The target is a barstar (barnase inhibitor) domain-containing protein from Alphaproteobacteria. The site of interest spans helices and loops that mix acidic, polar and hydrophobic side chains.

Target sequence: MSASDPLRTLGEHASVTHMKVIRLDASGWRSPEDFYSALLPQLEAPDWHGRNLNALEESLRDGDINKVEPPFKVVVKDAPSEMGDFLSEVAAVFNDVRDATRAEISFEAI

The binder is an antibody Fv, with its heavy chain (HC) and light chain (LC) each numbered sequentially.

Starting sequences: VH: QVQLQQSGPELEKPGASVKISCKASGYGASDAIINWVKQSHGKSLEWIGLIDLGNGSTSYNQKFRGKATLTVDKSSSTAYMDLLSLTSEDSAVYFCARDSNALEMIGYWGSGTPVTVSS VL: DIELTQSPAIMSASPGEKVTMTCSASSSVKHLHWYQQKSGTSPKRWIYDASNLFSGVPGRFSGSGSGNSYSLTISSVEAEDDATYYCQQKEDSIFTFGSGTKVEIK

Structure prediction before any mutation:
Amino acid sequence: MSASDPLRTLGEHASVTHMKVIRLDASGWRSPEDFYSALLPQLEAPDWHGRNLNALEESLRDGDINKVEPPFKVVVKDAPSEMGDFLSEVAAVFNDVRDATRAEISFEAI
Amino acid sequence: QVQLQQSGPELEKPGASVKISCKASGYGASDAIINWVKQSHGKSLEWIGLIDLGNGSTSYNQKFRGKATLTVDKSSSTAYMDLLSLTSEDSAVYFCARDSNALEMIGYWGSGTPVTVSS
Amino acid sequence: DIELTQSPAIMSASPGEKVTMTCSASSSVKHLHWYQQKSGTSPKRWIYDASNLFSGVPGRFSGSGSGNSYSLTISSVEAEDDATYYCQQKEDSIFTFGSGTKVEIK
Repeated sequence: MSASDPLRTLGEHASVTHMKVIRLDASGWRSPEDFYSALLPQLEAPDWHGRNLNALEESLRDGDINKVEPPFKVVVKDAPSEMGDFLSEVAAVFNDVRDATRAEISFEAI
Repeated sequence: QVQLQQSGPELEKPGASVKISCKASGYGASDAIINWVKQSHGKSLEWIGLIDLGNGSTSYNQKFRGKATLTVDKSSSTAYMDLLSLTSEDSAVYFCARDSNALEMIGYWGSGTPVTVSS
Repeated sequence: DIELTQSPAIMSASPGEKVTMTCSASSSVKHLHWYQQKSGTSPKRWIYDASNLFSGVPGRFSGSGSGNSYSLTISSVEAEDDATYYCQQKEDSIFTFGSGTKVEIK
């Protein structure tokens, strides 16, 4: 007797699971400061949260700092080309946190 | 993960000096801010000062100026504290502790270095 | 030059009792934090910005206050709460600890 594929059955169940998506419009951004101003309120970070990558990595790693907890995805849309290097560093921070903690977070710039 | 490794217990005579260490590891260790905190037996916590491992900048509690000197070895992300002209009042556990960049508080503590000054 | 004064310095409580301790600042502070320290150990992060519990802190703990007056409450103490509790603030790269409240469980 062949059992039904448990993964296919669970996959249909899992397809109704929601992930929070944080969408940021970067079309007017001029500096990393604009990124933090857009993202940190969406994470419900402390008002005095540091505005640098070390602080962001800390608060993404430490689930007790920001009130919005995984799973979530950050999507940055229409960033100016001069923001590309910085956004690559942000993506690296998200990857490092995910790899170190298994937190279900991701970052995309489109 | 953030970790702080402190040097082991010290037993010293009055008038001597001692140097204790605190090695930071984990994300951001090379530019961490390291605080030093004294706790005498049965007493409260006293903040001694801090050092920025990235640039060597320091800030001191006035009470400890002339008693404590904070230095850094940037290549190893290690903070040092020298305690000078030891007396029995310097007998304590000395903690190093790393700031939380996100919360502006002492976030991560070392296990402490006991220093005993005997006559 | 902010001073933090904690009261009481020492208190005794029986399991199940509600306890409240205070931290008073000599002037208004921006962000007031709490640490728990058990005998022979390093302090642990306990509460940040007056009222936010760190992971692993039991729900019977709560914090409140603003400006220059803050409190930490344990709604129903347990034996494991036997510890000293310190408040702390930072201003201009200067850290200040409160004097501590030692809680002894009978």

All structures and outcomes here are computed, not measured, and are judged where the proteins meet. Each variant is built on, and compared with, the best design so far, the incumbent.

What do HC A102→H and LC H31→Y do for a starting design with no reliable placement on the target? The predicted effect is negative. The variant cannot be placed reliably either, so no contacts explain the result.

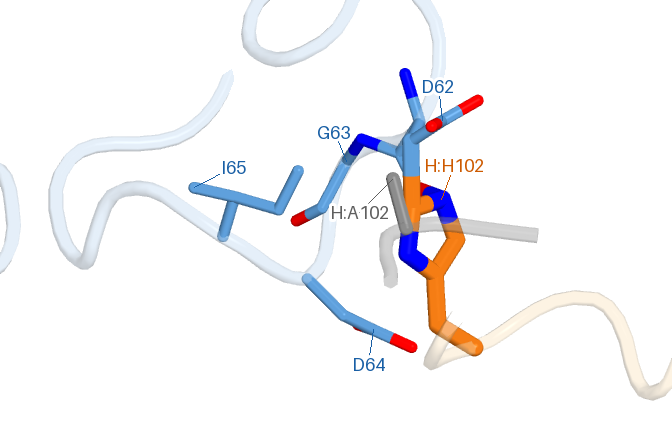
HC A102→H near target D62, G63, D64 and I65, with the old binder overlaid on the new pose (old side chain gray, new orange, target residues blue). The close-ups each come from a single predicted structure, whose polar contacts are dashed; only those that persist from model to model count as bonds in the text.

Does one extra methylene matter in HC N101→Q, where the asparagine has no dependable contacts? It brings a large predicted gain, and this variant becomes the incumbent. Q101 hydrogen-bonds to target N54 and rests against A55, while its backbone bonds to target E58 and the backbone of G50. The longer reach may help the loop settle.

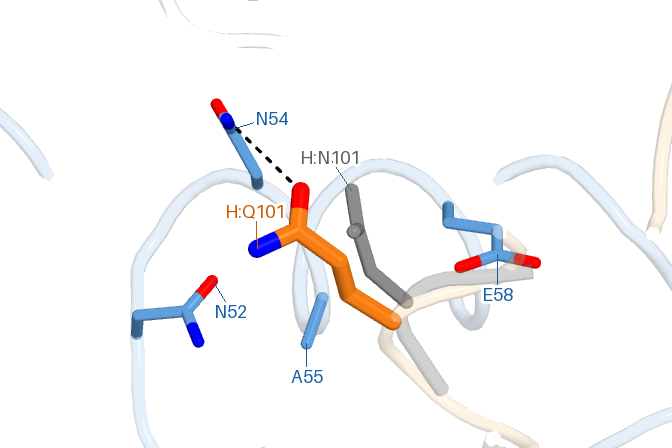
HC N101→Q with target N52, N54, A55 and E58.

HC G28 grazes target N54, and LC Y48 hydrogen-bonds to the target backbone at D64 and I65. What follows from HC G28→Y with LC Y48→M? The pair is predicted to destabilize the complex. Y28 meets target L53, N54 and V93, but M48 only brushes D64, and HC Y108 leaves target E58. Losing the LC tyrosine's bonds may outweigh the added packing.

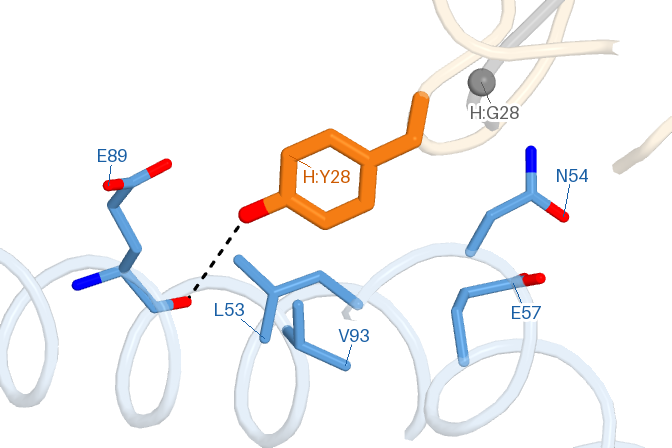
HC G28→Y with target L53, N54, E57, E89 and V93.

How do HC A102→T and HC E104→I fare, when A102 nestles among target H49, A55, E58 and I65, and E104 lies against target W48? The predicted loss is large, and the binder's position becomes uncertain. Branched threonine may crowd alanine's niche, though either substitution could be responsible.

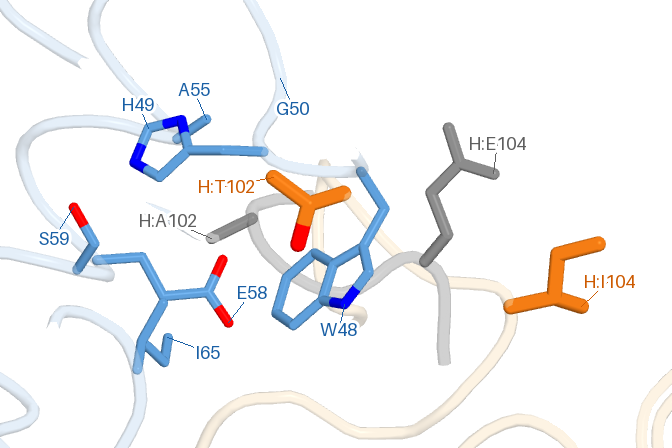
HC A102→T and E104→I with target W48, H49, G50, A55, E58, S59 and I65.

Beside LC Y48, which bonds to the target's D64–I65 backbone, LC D49 touches target W48. What about LC Y48→S with LC D49→K? The predicted effect is strongly negative, with no trustworthy pose. Serine is probably too short for tyrosine's bonds, and the charge reversal may also matter.

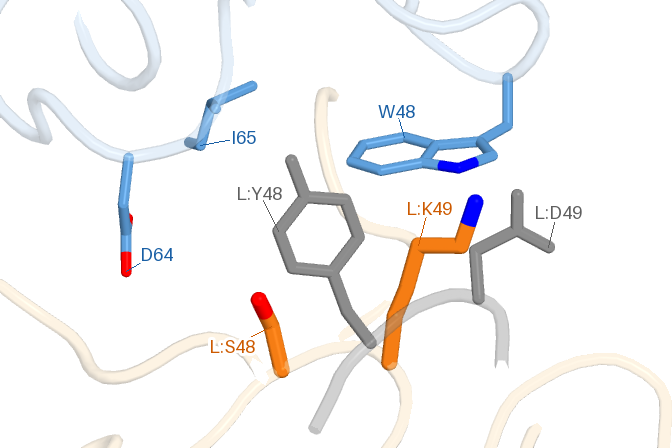
LC Y48→S and D49→K with target W48, D64 and I65.

What if HC Y27→G removes a ring lying against target N54, E57 and V93, while HC A102→Y adds one beside target H49, A55, E58 and I65? This is predicted to destabilize the complex greatly. No reliable arrangement emerges, plausibly because one substitution strips packing while the other overfills a tight space.

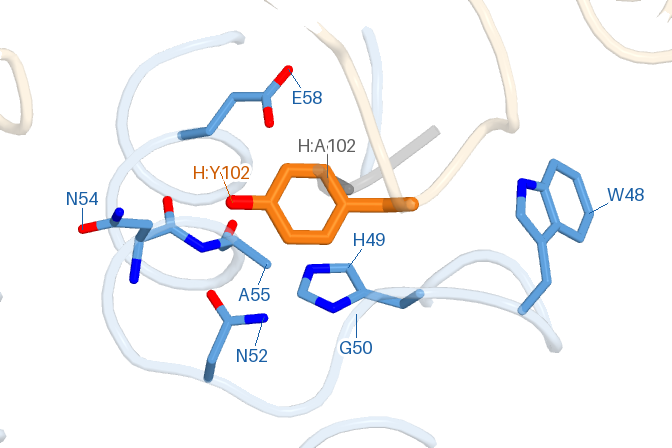
HC A102→Y, overlaid on the earlier pose, near target H49, G50, A55 and E58.

How does HC Y27→K do alone, replacing that same ring on target N54, E57 and V93? It gives a predicted loss. K27 forms a salt bridge with target D96, but the ring's contacts vanish, as does the hold of HC Y108 on target E58. Here the charge pair apparently cannot compensate.

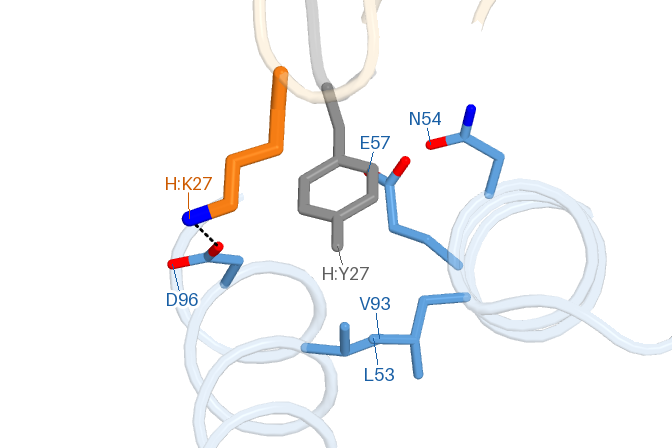
HC Y27→K with target L53, N54, E57, V93 and D96.

HC S100 and HC Y108 both hydrogen-bond to target E58. How does that glutamate take to HC S100→K and HC Y108→H? A large predicted loss results, and the pose becomes unreliable. Well-placed hydroxyls may serve this carboxylate better than a nearby positive charge.

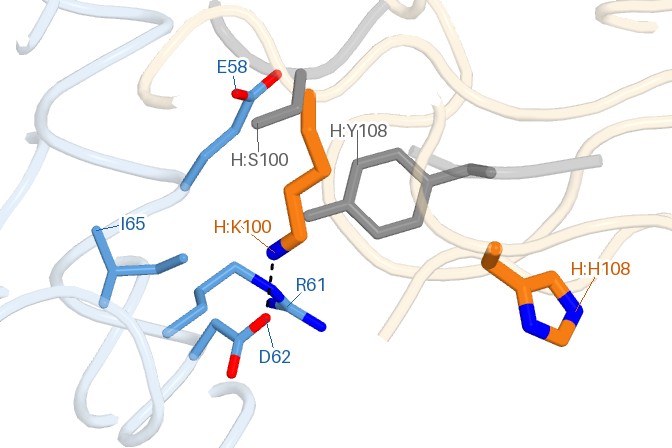
HC S100→K and Y108→H with target E58, R61, D62 and I65.

What comes of HC Q101→K with HC Y108→W, given that Q101 engages target G50, N54, A55 and E58, and Y108 also holds E58? The predicted effect is sharply negative, and the binder has no clear placement. Disturbed hydrogen bonding around target E58 is a possible cause, with neither substitution isolated.

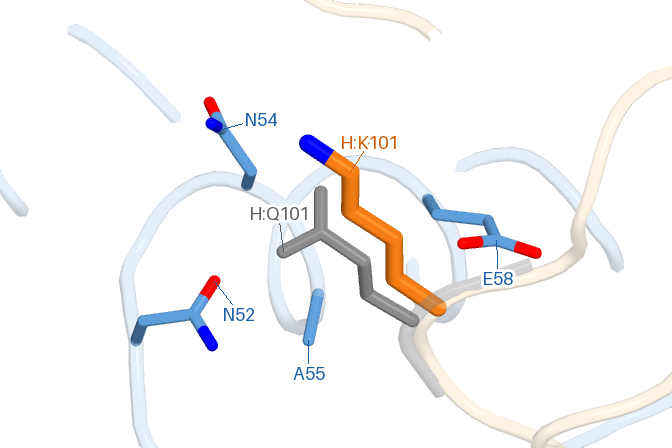
HC Q101→K with target N52, N54, A55 and E58.

HC D99 has no steady target contact, while the amide of HC Q101 bonds to target N54. What happens with HC D99→N and HC Q101→F? They are predicted to stabilize the complex, and both join the incumbent. F101 gives up the bonds to target N54 and G50 but lies against N54 and A55, keeping its backbone bond to E58. N99 still has no steady partner. Ring packing may help, as may removing a negative charge near an acidic surface.

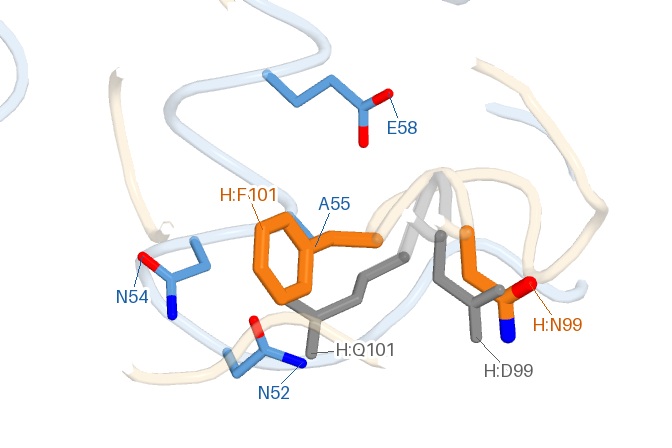
HC Q101→F and D99→N with target N52, N54, A55 and E58.

HC Y27 now rests on target E57, E58 and R61, and LC H31 on target W48. Where do HC Y27→Q and LC H31→V lead? To a large predicted loss. Q27 retains only target E57, V31 makes no steady contact, and HC L103 loses its backbone bond to target W48. The two rings probably supply surface that their replacements cannot.

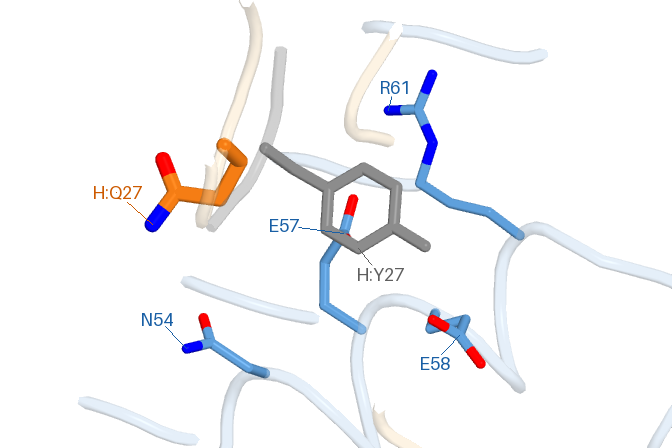
HC Y27→Q with target N54, E57, E58 and R61.

What is the effect of HC S57→D, at a position without steady target contact, plus LC H31→Y, next to target W48? It is predicted to be negative. Y31 still touches the tryptophan and D57 finds no partner, while HC Y27 shifts from target E58 and R61 toward N54. These contacts offer no clear explanation.

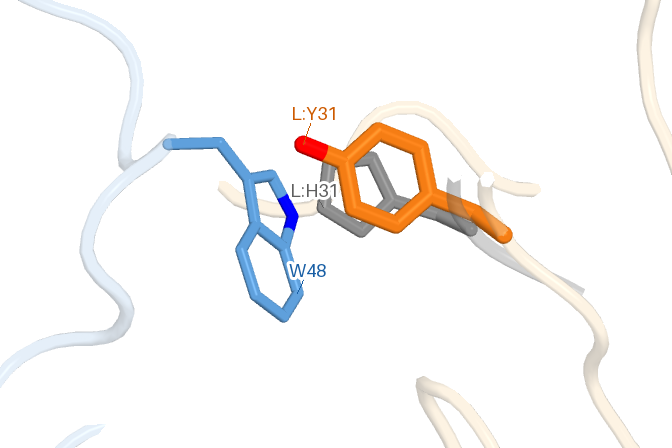
LC H31→Y with target W48.

HC D31 hydrogen-bonds to target N54, and LC S55 bonds to target D64 through both backbone and side chain. How do the conservative HC D31→E and LC S55→N compare? They are predicted to destabilize the complex. E31 keeps its bond, while N55 keeps the backbone bond but otherwise just leans on target D64. The missing hydroxyl bond is a plausible cost.

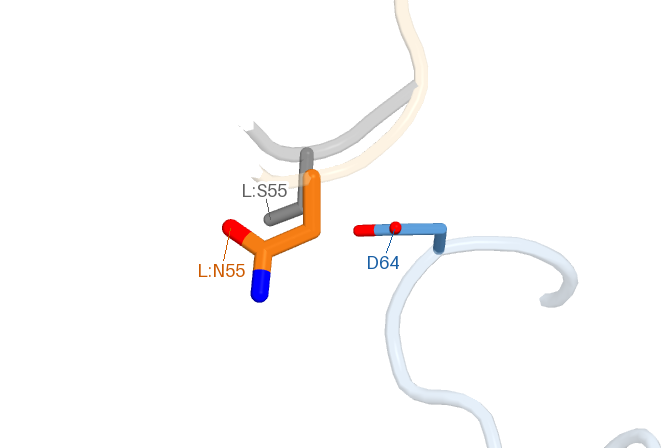
LC S55→N with target D64.

What if HC Y27→K comes with LC Y48→W? The HC tyrosine touches target E57, E58 and R61, while the LC tyrosine touches target W48 and bonds to the D64 backbone. The result is a predicted gain, and both substitutions carry forward. K27 forms salt bridges with target E57 and D96, and the new tryptophan fits against target P46, W48 and I65. HC R98 also pairs with target E58, and HC Y108 bonds to target D62. Since lysine alone gives a loss in an earlier incumbent, the gain may come from the tryptophan's packing or from lysine's changed surroundings.

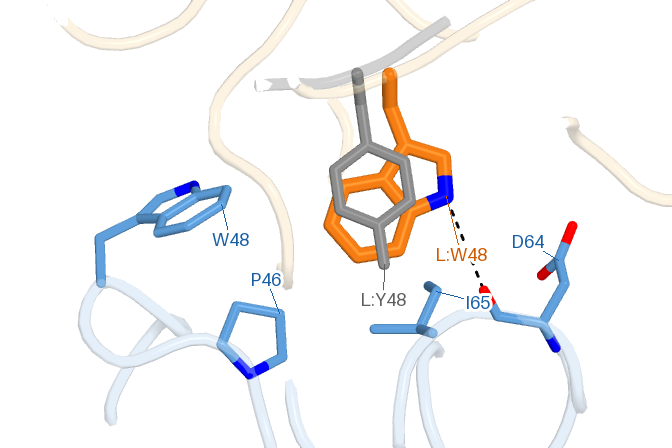
LC Y48→W with target P46, W48, D64 and I65.

HC G28 skims target N54, to which HC D31 hydrogen-bonds. What do HC G28→L and HC D31→S achieve? Their predicted effect is strongly negative. L28 contacts target L53, N54 and E57, and S31 still bonds to N54, but the salt bridges to target E57 and E58 disappear. Leucine's bulk may displace these charge pairs.

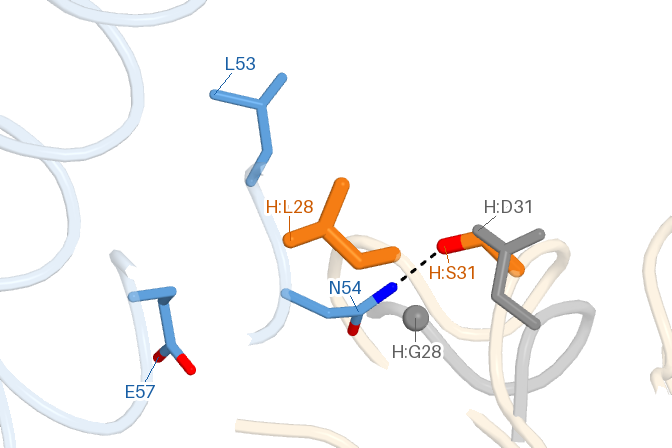
HC G28→L and D31→S with target L53, N54 and E57.

How does HC D31→Y fare alone, replacing the aspartate bonded to target N54? It causes a large predicted loss and leaves no dependable pose. The ring is probably too big for this polar contact.

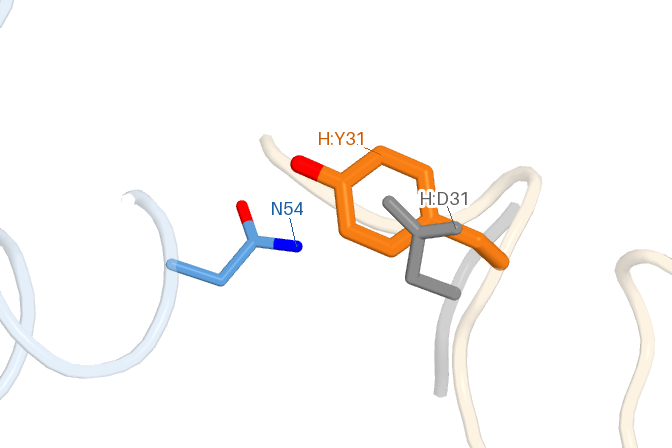
HC D31→Y, overlaid on the earlier pose, with target N54.

The best design overall carries HC Y27→K, HC D99→N, HC N101→F (by way of Q) and LC Y48→W. It has a confidently modelled interface and a large predicted gain over the start.

Final sequences: VH: QVQLQQSGPELEKPGASVKISCKASGKGASDAIINWVKQSHGKSLEWIGLIDLGNGSTSYNQKFRGKATLTVDKSSSTAYMDLLSLTSEDSAVYFCARNSFALEMIGYWGSGTPVTVSS VL: DIELTQSPAIMSASPGEKVTMTCSASSSVKHLHWYQQKSGTSPKRWIWDASNLFSGVPGRFSGSGSGNSYSLTISSVEAEDDATYYCQQKEDSIFTFGSGTKVEIK

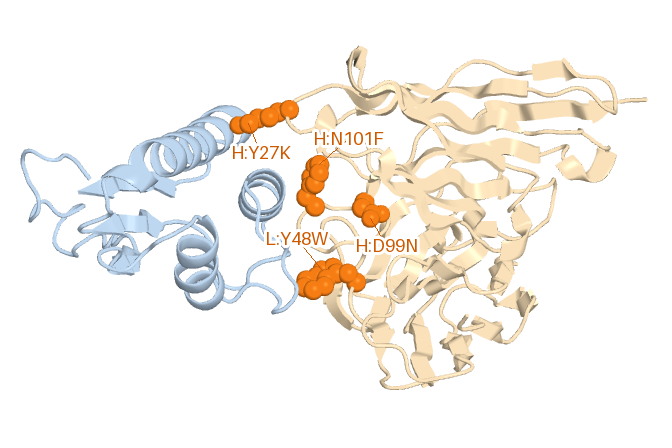
The final complex, with the target pale blue, the binder pale orange and side chains that differ from the start as orange spheres.

The predictions favor a binder that surrounds target E58, using a salt bridge from HC R98, the hydroxyl of HC S100, the backbone of HC 101 and 102, and the ring of HC Y108. HC 101 suits glutamine or, alongside HC N99, phenylalanine. Around target P46, W48 and I65, they favor hydrophobic and aromatic surface from HC L103, LC H31 and LC W48. The other acidic residues find charged or polar partners: LC R45 for target D62, LC S55 for target D64, and HC K27 for target E57 and D96, although that lysine is favored only in combination.

The predictions argue against bulk at HC G28 and A102, against replacing HC D31 opposite target N54, and against smaller side chains at LC 48. Apart from HC D31→Y, these cautions rest on paired substitutions, so they are less certain for any one position.